# Nanobody mutations against a Thermoprotei DUF2096 protein

The target was a DUF2096 domain-containing protein from Thermoprotei.

Target sequence: MNTVKILIDLAKSPRITITNENAIELLECIIEKHGMTRDLEEALRIVNNFDEYYRILRKKFEDYISPPKNQRDVIEGRVIVHKLKLFTENNEKKIEIVFDRRVDLELLKTCLEEIGYEEIVVEKQLF

Starting nanobody, numbered sequentially along the chain: EVQLVESGGRLVRTGGSLRLSCAASGFTFGIKVMGWFRQAPGKEREVVAAISRKGTVLWHADSVKGRFTISRDNAKNTVYLQMNSLKPEDTAVYYCAAAERLLFYLNSENYWGQGTQVTVSS

Structure prediction before any mutation:
């Protein structure tokens, strides 16, 4: 069964950890339904250029990249991606996407289903 | 393998209108975005507007917002740029572009047309 977890962190931000290839598909689905925003454009650029951005993060000893955000999108609640973590696990490229706390969870679920996940588990972080 | 053919560029007066067309042919099934770029003499090529295969307008340059409209006809694999209220600063070579991702990459990962000249006179 192809299962994915949405973790709601203590700041109420949804987090999803998936392969780099699935992150590309997820972001493309979101863009088609939500429209393009500056954070989405840069997030998609980052995941399409994983190796370049991964090297930058490791050289600077940083965990996350925060894509730039358009101020109007922030005010109107249209920002989707808060920040990204790029890492490798067993030679597989992985992305943790941290979404804006105001993001519509149904948008995330719909797109996760469209890209092939059959079971979506939502968990809340308590501590 | 993907061919892009632009048409419609010509000389028009300030305030006039013009419609550009770009027909895509060849191996087009992988194309996810098409759009228009322009390049004025001595300037870098800039995105004007872009539209996804599904019809979502992804990008519109601030300088043309409200004046230019991008659209597409999927049955013909054709995108259009309707250009209204033209200004001399719109004078440029307009290029059609296509990509297999929802982003344009300059250089080798995009397909480009040969360009069509738009000249806006006073």
């Amino acid at each position: 069964m192809n299962t994915v977890k949405i973790l709601i962190d203590l700041a109420k931000s949804p987090r999803i950890t998936i392969t780099n290839e699935n992150a590309i598909e997820l972001l493309e689905c979101i863009i088609e339904k939500h429209g393009m925003t500056r954070d989405l454009e840069e997030a998609l650029r980052i995941v399409n250029n994983f190796d370049e951005y991964y090297r930058i993060l490791r050289k600077k000893f940083e965990d996350y990249i925060s894509p730039p955000k358009n101020q109007r999108d922030v005010i109107e609640g249209r920002v989707i991606v808060h920040k990204l973590k790029l890492f490798t696990e067993n030679n597989e490229k992985k992305i943790e996407i941290v979404f804006d706390r105001r993001v519509d969870l149904e948008l995330l679920k719909t797109c996760l289903e469209e890209i092939g996940y059959e079971e979506i588990v939502v968990e809340k972080q308590l501590f | 393998e993907v061919q892009l053919v632009e048409s419609g560029g010509r000389l028009v007066r300030t305030g006039g209108s013009l419609r550009l067309s770009c027909a895509a042919s060849g191996f087009t099934f992988g194309i996810k975005v098409m759009g228009w770029f322009r390049q004025a003499p001595g300037k870098e090529r800039e995105v004007v507007a872009a539209i996804s295969r599904k019809g979502t307008v992804l990008w519109h340059a601030d300088s043309v917002k409200g004046r230019f409209t991008i659209s597409r006809d999927n049955a013909k694999n054709t995108v259009y740029l309707q250009m209204n209220s033209l200004k001399p600063e719109d004078t440029a070579v307009y290029y059609c572009a296509a990509a297999e991702r929802l982003l344009f990459y300059l250089n080798s990962e995009n397909y480009w047309g040969q360009g069509t000249q738009v000249t806006v006179s006073s």

All structures and changes in binding described here were computed, not measured.

Round 1. T56E replaced a CDR2 threonine that hydrogen-bonded to both the backbone and the side chain of target Glu32. On this prediction, the mutation would make binding weaker. The variant could not be placed reliably on the target, but a likely cause was a negative charge facing Glu32 where a hydrogen-bond donor had been. Thr56 stayed.

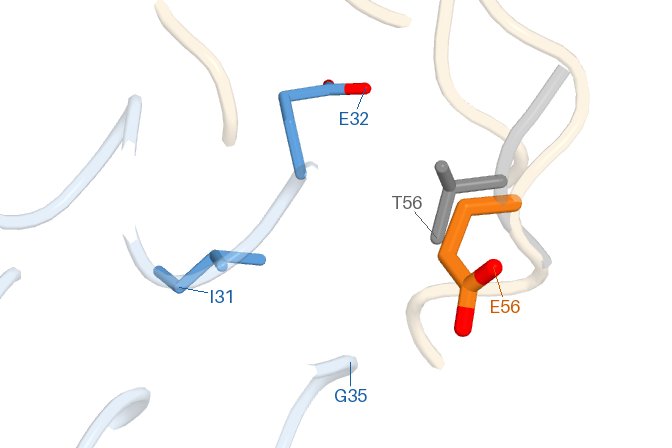
T56E with target Ile31, Glu32 and Gly35, showing the old side chain in gray, the new one in orange and target residues in blue. The close-ups each come from a single predicted structure, whose polar contacts are dashed; the text counts only contacts that most of the models share.

Round 2. L58H and R101L were made together. Leu58 in CDR2 had grazed target Ile31 and Met36, and Arg101 in CDR3 had lightly contacted target Glu28 and Asn48. Were the pair adopted, the target was expected to be held more weakly. No dependable complex emerged, and the cost could not be assigned to either mutation. Both were dropped.

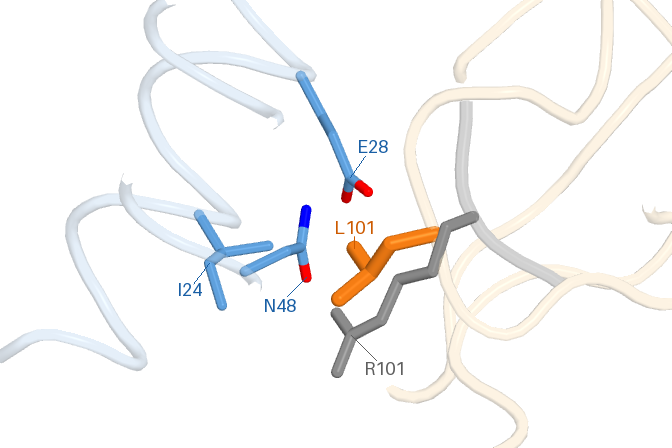
R101L with target Ile24, Glu28 and Asn48.

Round 3. S52R changed a CDR2 serine that hydrogen-bonded to target Glu32. Introducing it brought a decline in predicted binding, and the new contacts were uncertain. Although arginine complements glutamate in charge, it was probably too long for a spot where a short hydroxyl already reached its partner. Ser52 was retained.

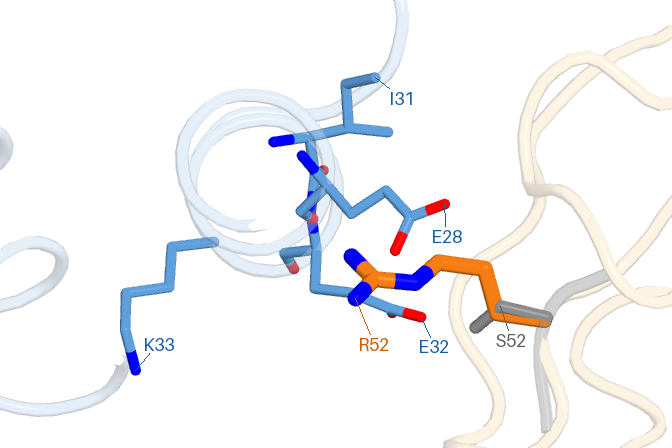
S52R overlaid on the earlier pose, with target Glu28, Ile31, Glu32 and Lys33.

Round 4. L102D replaced a CDR3 leucine that lay against target Glu28, Ile31 and Glu32. The variant showed poorer modelled binding and was set aside. Its position on the target was unresolved, but aspartate would plausibly give up nonpolar packing while bringing a negative charge close to the two glutamates.

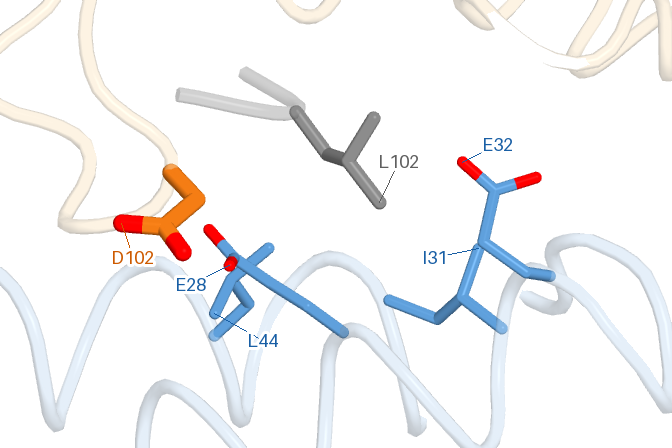
L102D overlaid on the earlier pose, with target Glu28, Ile31, Glu32 and Leu44.

Round 5. Y105L changed a CDR3 tyrosine that only brushed target Asn48 and Asn49. The computed outcome was a less stable complex, so the starting design remained the best so far. There was no trustworthy arrangement to inspect, though a purely nonpolar side chain may have had little to offer these polar amides.

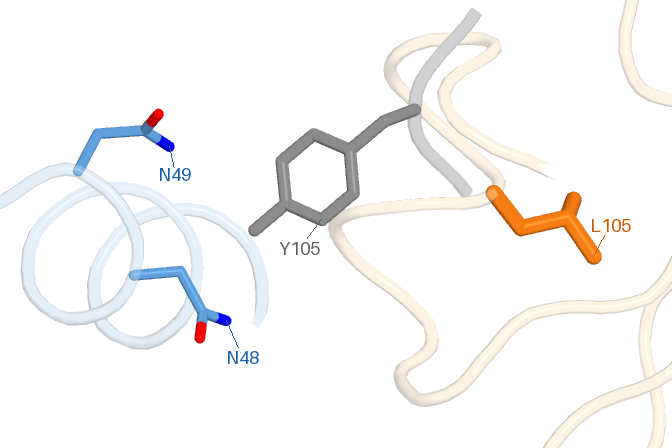
Y105L overlaid on the earlier pose, with target Asn48 and Asn49.

Round 6. Y105D replaced the same tyrosine, with its slight contact to target Asn48 and Asn49. By this prediction, binding would be far stronger. Asp105 hydrogen-bonded to Asn49, and binder Trp59 gained packing and a hydrogen bond with target Glu41. A short hydrogen-bond acceptor probably suited the asparagine and may have let the nanobody settle more closely elsewhere. This became the best design so far.

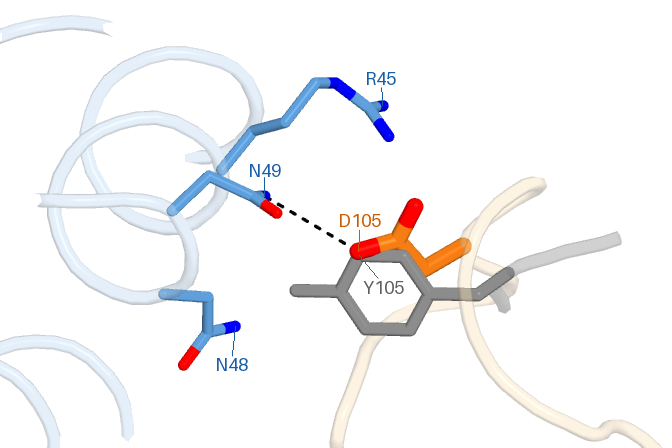
Y105D with target Arg45, Asn48 and Asn49.

Round 7. L102F and F104M were combined in CDR3, where Leu102 had rested on target Glu28, Ile31 and Glu32 and Phe104 had just reached target Arg45. With both adopted, the target was predicted to be held much more weakly. The binding geometry was unclear. A phenyl ring at 102 may have crowded the target helix, but the two effects were not separated, and neither mutation was kept.

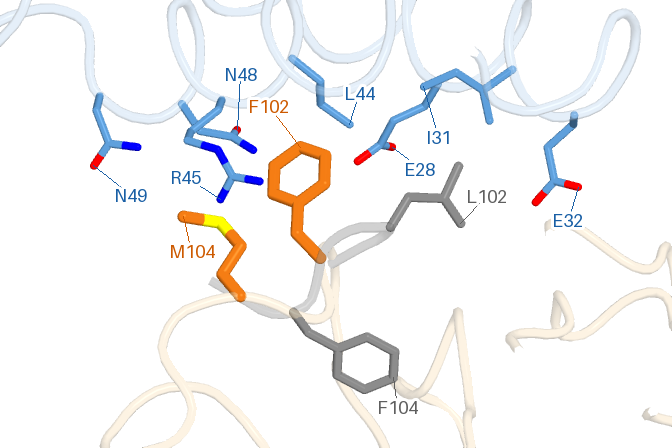
L102F and F104M overlaid on the earlier pose, with target residues including Glu28, Ile31, Glu32 and Arg45.

Round 8. L106H changed a CDR3 leucine that had no lasting contact with the target. Introducing it gave an improvement in computed binding. His106 made no lasting contact either, but binder Arg101 gained a hydrogen bond to the backbone of target Asn48. The benefit was presumably indirect, perhaps through the shape of the loop. L106H was carried forward with Y105D.

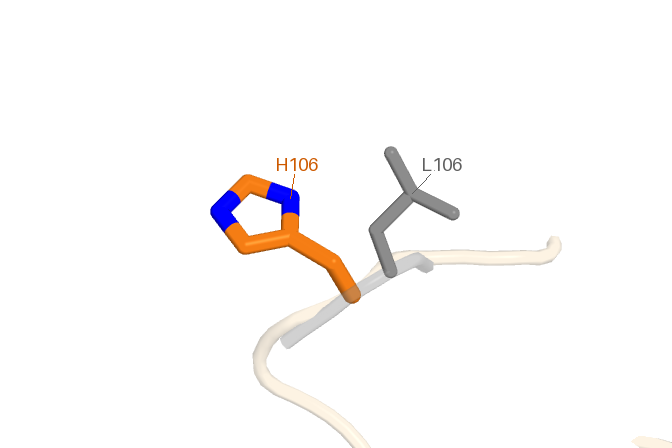
L106H, with no target residue near enough to draw.

Round 9. V33S replaced a CDR1 valine that did not consistently touch the target. The variant showed much poorer predicted binding and was discarded. Ser33 also stayed off the target, yet binder Leu102 lost its packing against target Glu32, and binder Asn107 lost a hydrogen bond to target Glu52. The valine may have supported CDR3 from within the nanobody.

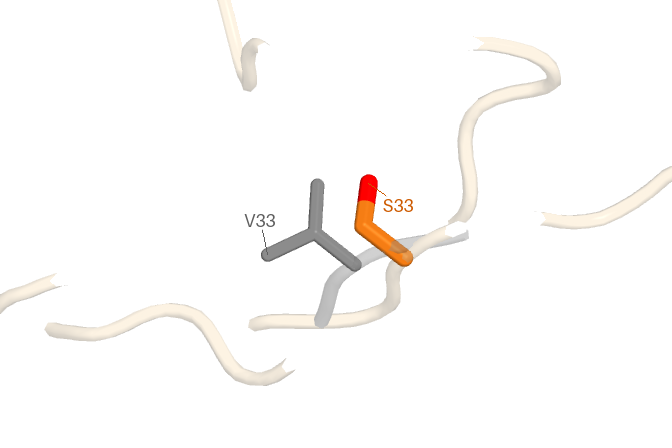
V33S, with no target residue near enough to draw.

Round 10. L102Y put tyrosine in place of the CDR3 leucine seated on target Glu28, Ile31 and Glu32. The modelled outcome was a greatly destabilized complex, with no reliable placement of the binder. As a lone mutation, it suggested more directly than round 7 that an aromatic ring fitted this site poorly. Leu102 stayed.

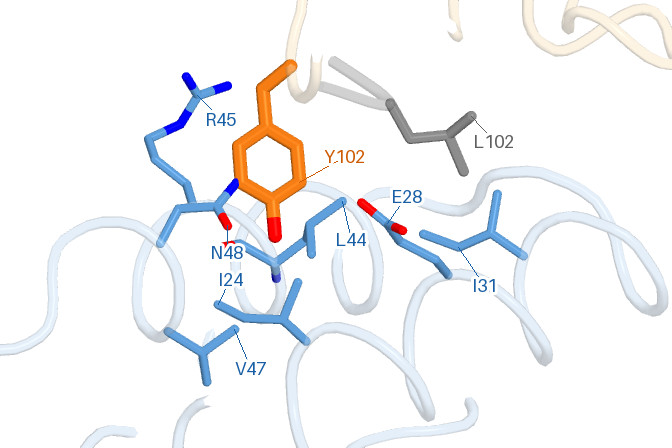
L102Y overlaid on the earlier pose, with target residues including Ile24, Glu28, Ile31 and Leu44.

Round 11. L58V shortened the CDR2 leucine that grazed target Ile31 and Met36. On this prediction, it would make binding far weaker, and it was not kept. The variant's contacts could not be established, and the light original ones did not explain so large a loss. Leucine's reach or shape may have helped seat CDR2.

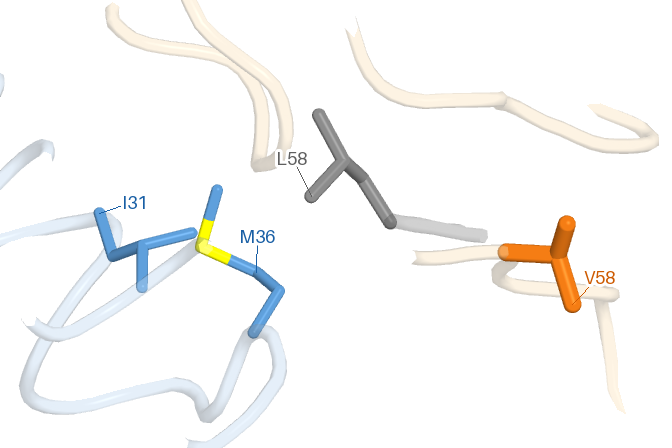
L58V overlaid on the earlier pose, with target Ile31 and Met36.

Round 12. F29S in CDR1 and E100R in CDR3 changed residues without persistent target contacts. Were both adopted, the target was expected to be held more tightly. Neither new side chain engaged it steadily. Binder Arg101, however, traded its packing and backbone hydrogen bond with target Asn48 for packing on target Ile24, while binder Asp105 gained a hydrogen bond to Asn48. A rearranged CDR3, or a more positive charge near an acidic surface, could have been responsible, though neither mutation could be credited alone. Both joined the best design so far.

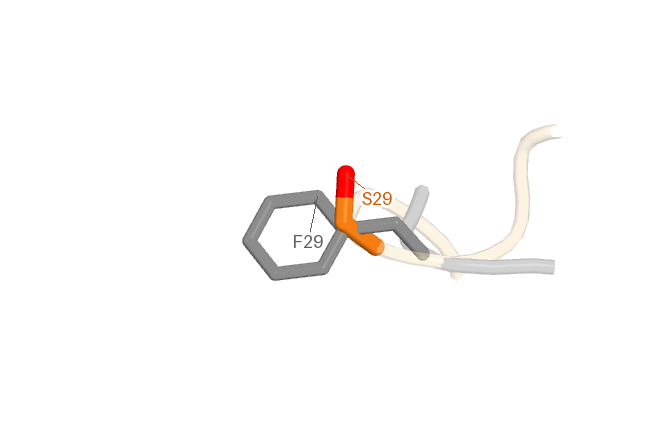
F29S, with no target residue near enough to draw.

Round 13. F104S and D105N altered neighbours in CDR3. Phe104 had skimmed target Arg45, and Asp105 had hydrogen-bonded to target Asn48 and Asn49. Introducing the pair produced a steep decline in predicted binding and left the complex poorly defined. Losing the ring, the carboxylate or both could have been the cause. The pair was dropped.

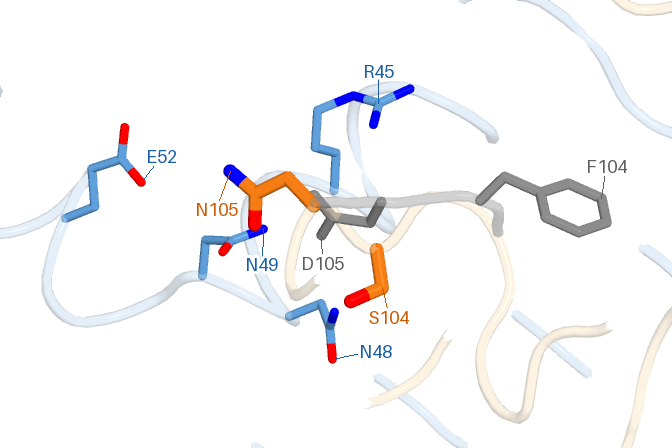
F104S and D105N overlaid on the earlier pose, with target Arg45, Asn48, Asn49 and Glu52.

Round 14. L102I and L103A changed adjacent CDR3 leucines. Leu102 had covered target Glu28, Ile31 and Glu32, its backbone hydrogen-bonding to Glu28, while Leu103 had pressed against target Leu44 and Arg45. The variant showed far poorer computed binding and was discarded. Ile102 lay on Glu28 and Leu44 instead, Ala103 only brushed target Asn48, and binder Asp105 lost its bonds to target Asn48 and Asn49. Reduced packing probably let the loop shift.

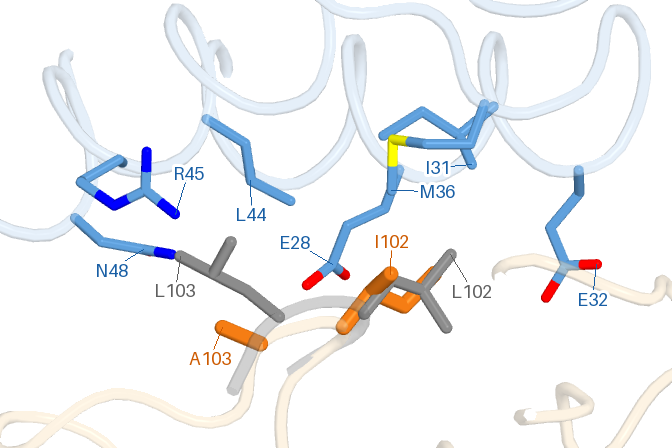
L102I and L103A with target residues including Glu28, Leu44, Arg45 and Asn48.

Round 15. L102I and L103I replaced the same leucines, the first on target Glu28, Ile31 and Glu32 and the second on target Leu44 and Arg45. The predicted outcome was a much less stable complex. The isoleucines kept those packing partners, but the backbone bond from position 102 to Glu28 was absent. Binder Arg101 lost its packing on target Ile24, while binder Thr56 gained packing on Glu32. Branching nearer the backbone may have strained the loop, although these modest changes only partly explained the loss. Both leucines stayed.

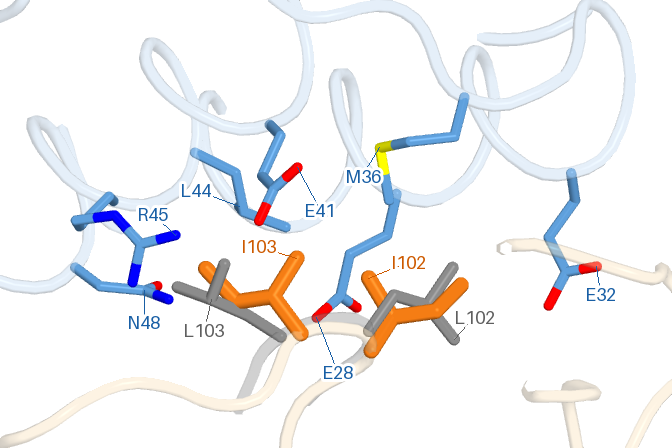
L102I and L103I with target residues including Glu28, Glu32, Leu44 and Arg45.

Round 16. S52D replaced the CDR2 serine hydrogen-bonded to target Glu32. According to the prediction, binding would become far weaker. Asp52 hardly reached Glu32, and binder Lys54 and Thr56 lost their packing and hydrogen bonds, respectively, with that residue. Repulsion between the carboxylates probably pushed CDR2 away. The mutation was not kept.

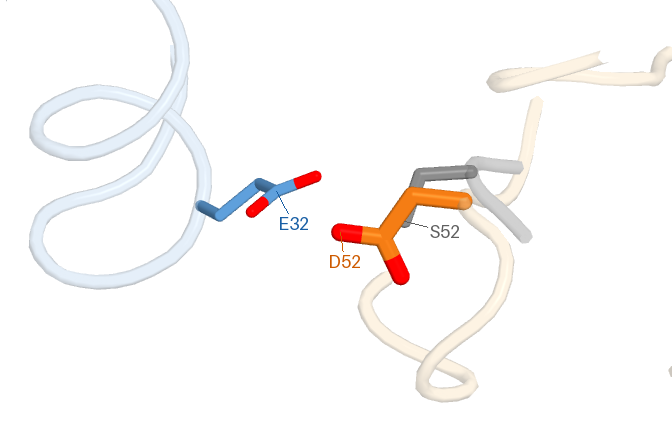
S52D with target Glu32.

The best design overall carried F29S, E100R, Y105D and L106H. It was predicted to bind far better than the start, with a confidently modelled interface.

Final sequence: EVQLVESGGRLVRTGGSLRLSCAASGFTSGIKVMGWFRQAPGKEREVVAAISRKGTVLWHADSVKGRFTISRDNAKNTVYLQMNSLKPEDTAVYYCAAARRLLFDHNSENYWGQGTQVTVSS

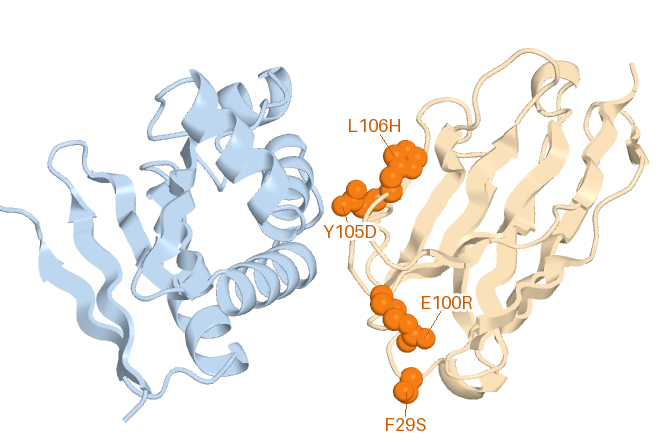
The final complex, with the target in pale blue, the binder in pale orange and side chains that differ from the start as orange spheres.

The predictions favored a binder that complemented the target's acidic helix. Binder Lys32 formed a salt bridge with target Glu28, while the small hydroxyl residues Ser52 and Thr56, together with Lys54, held target Glu32. In CDR3, leucine was preferred at 102, against target Glu28, Ile31 and Glu32, alongside Leu103 against target Leu44 and Arg45.

The target's Asn48 and Asn49 were best met by short polar side chains, with aspartate at binder position 105 supported by Asn107 and Ser108. Larger binder residues completed the interface: Trp59 on target Met36 and Glu41, and Arg101 on target Ile24. Away from direct contact, the predictions favored binder His106 and the Ser29 and Arg100 pair.

They argued against acidic residues at binder positions 52, 56 and 102, arginine at 52, aromatic rings at 102, leucine at 105, and replacing the 102 and 103 leucine pair even with isoleucines. They also favored keeping binder Val33 and Leu58, where substitutions were very costly despite little or no direct contact with the target.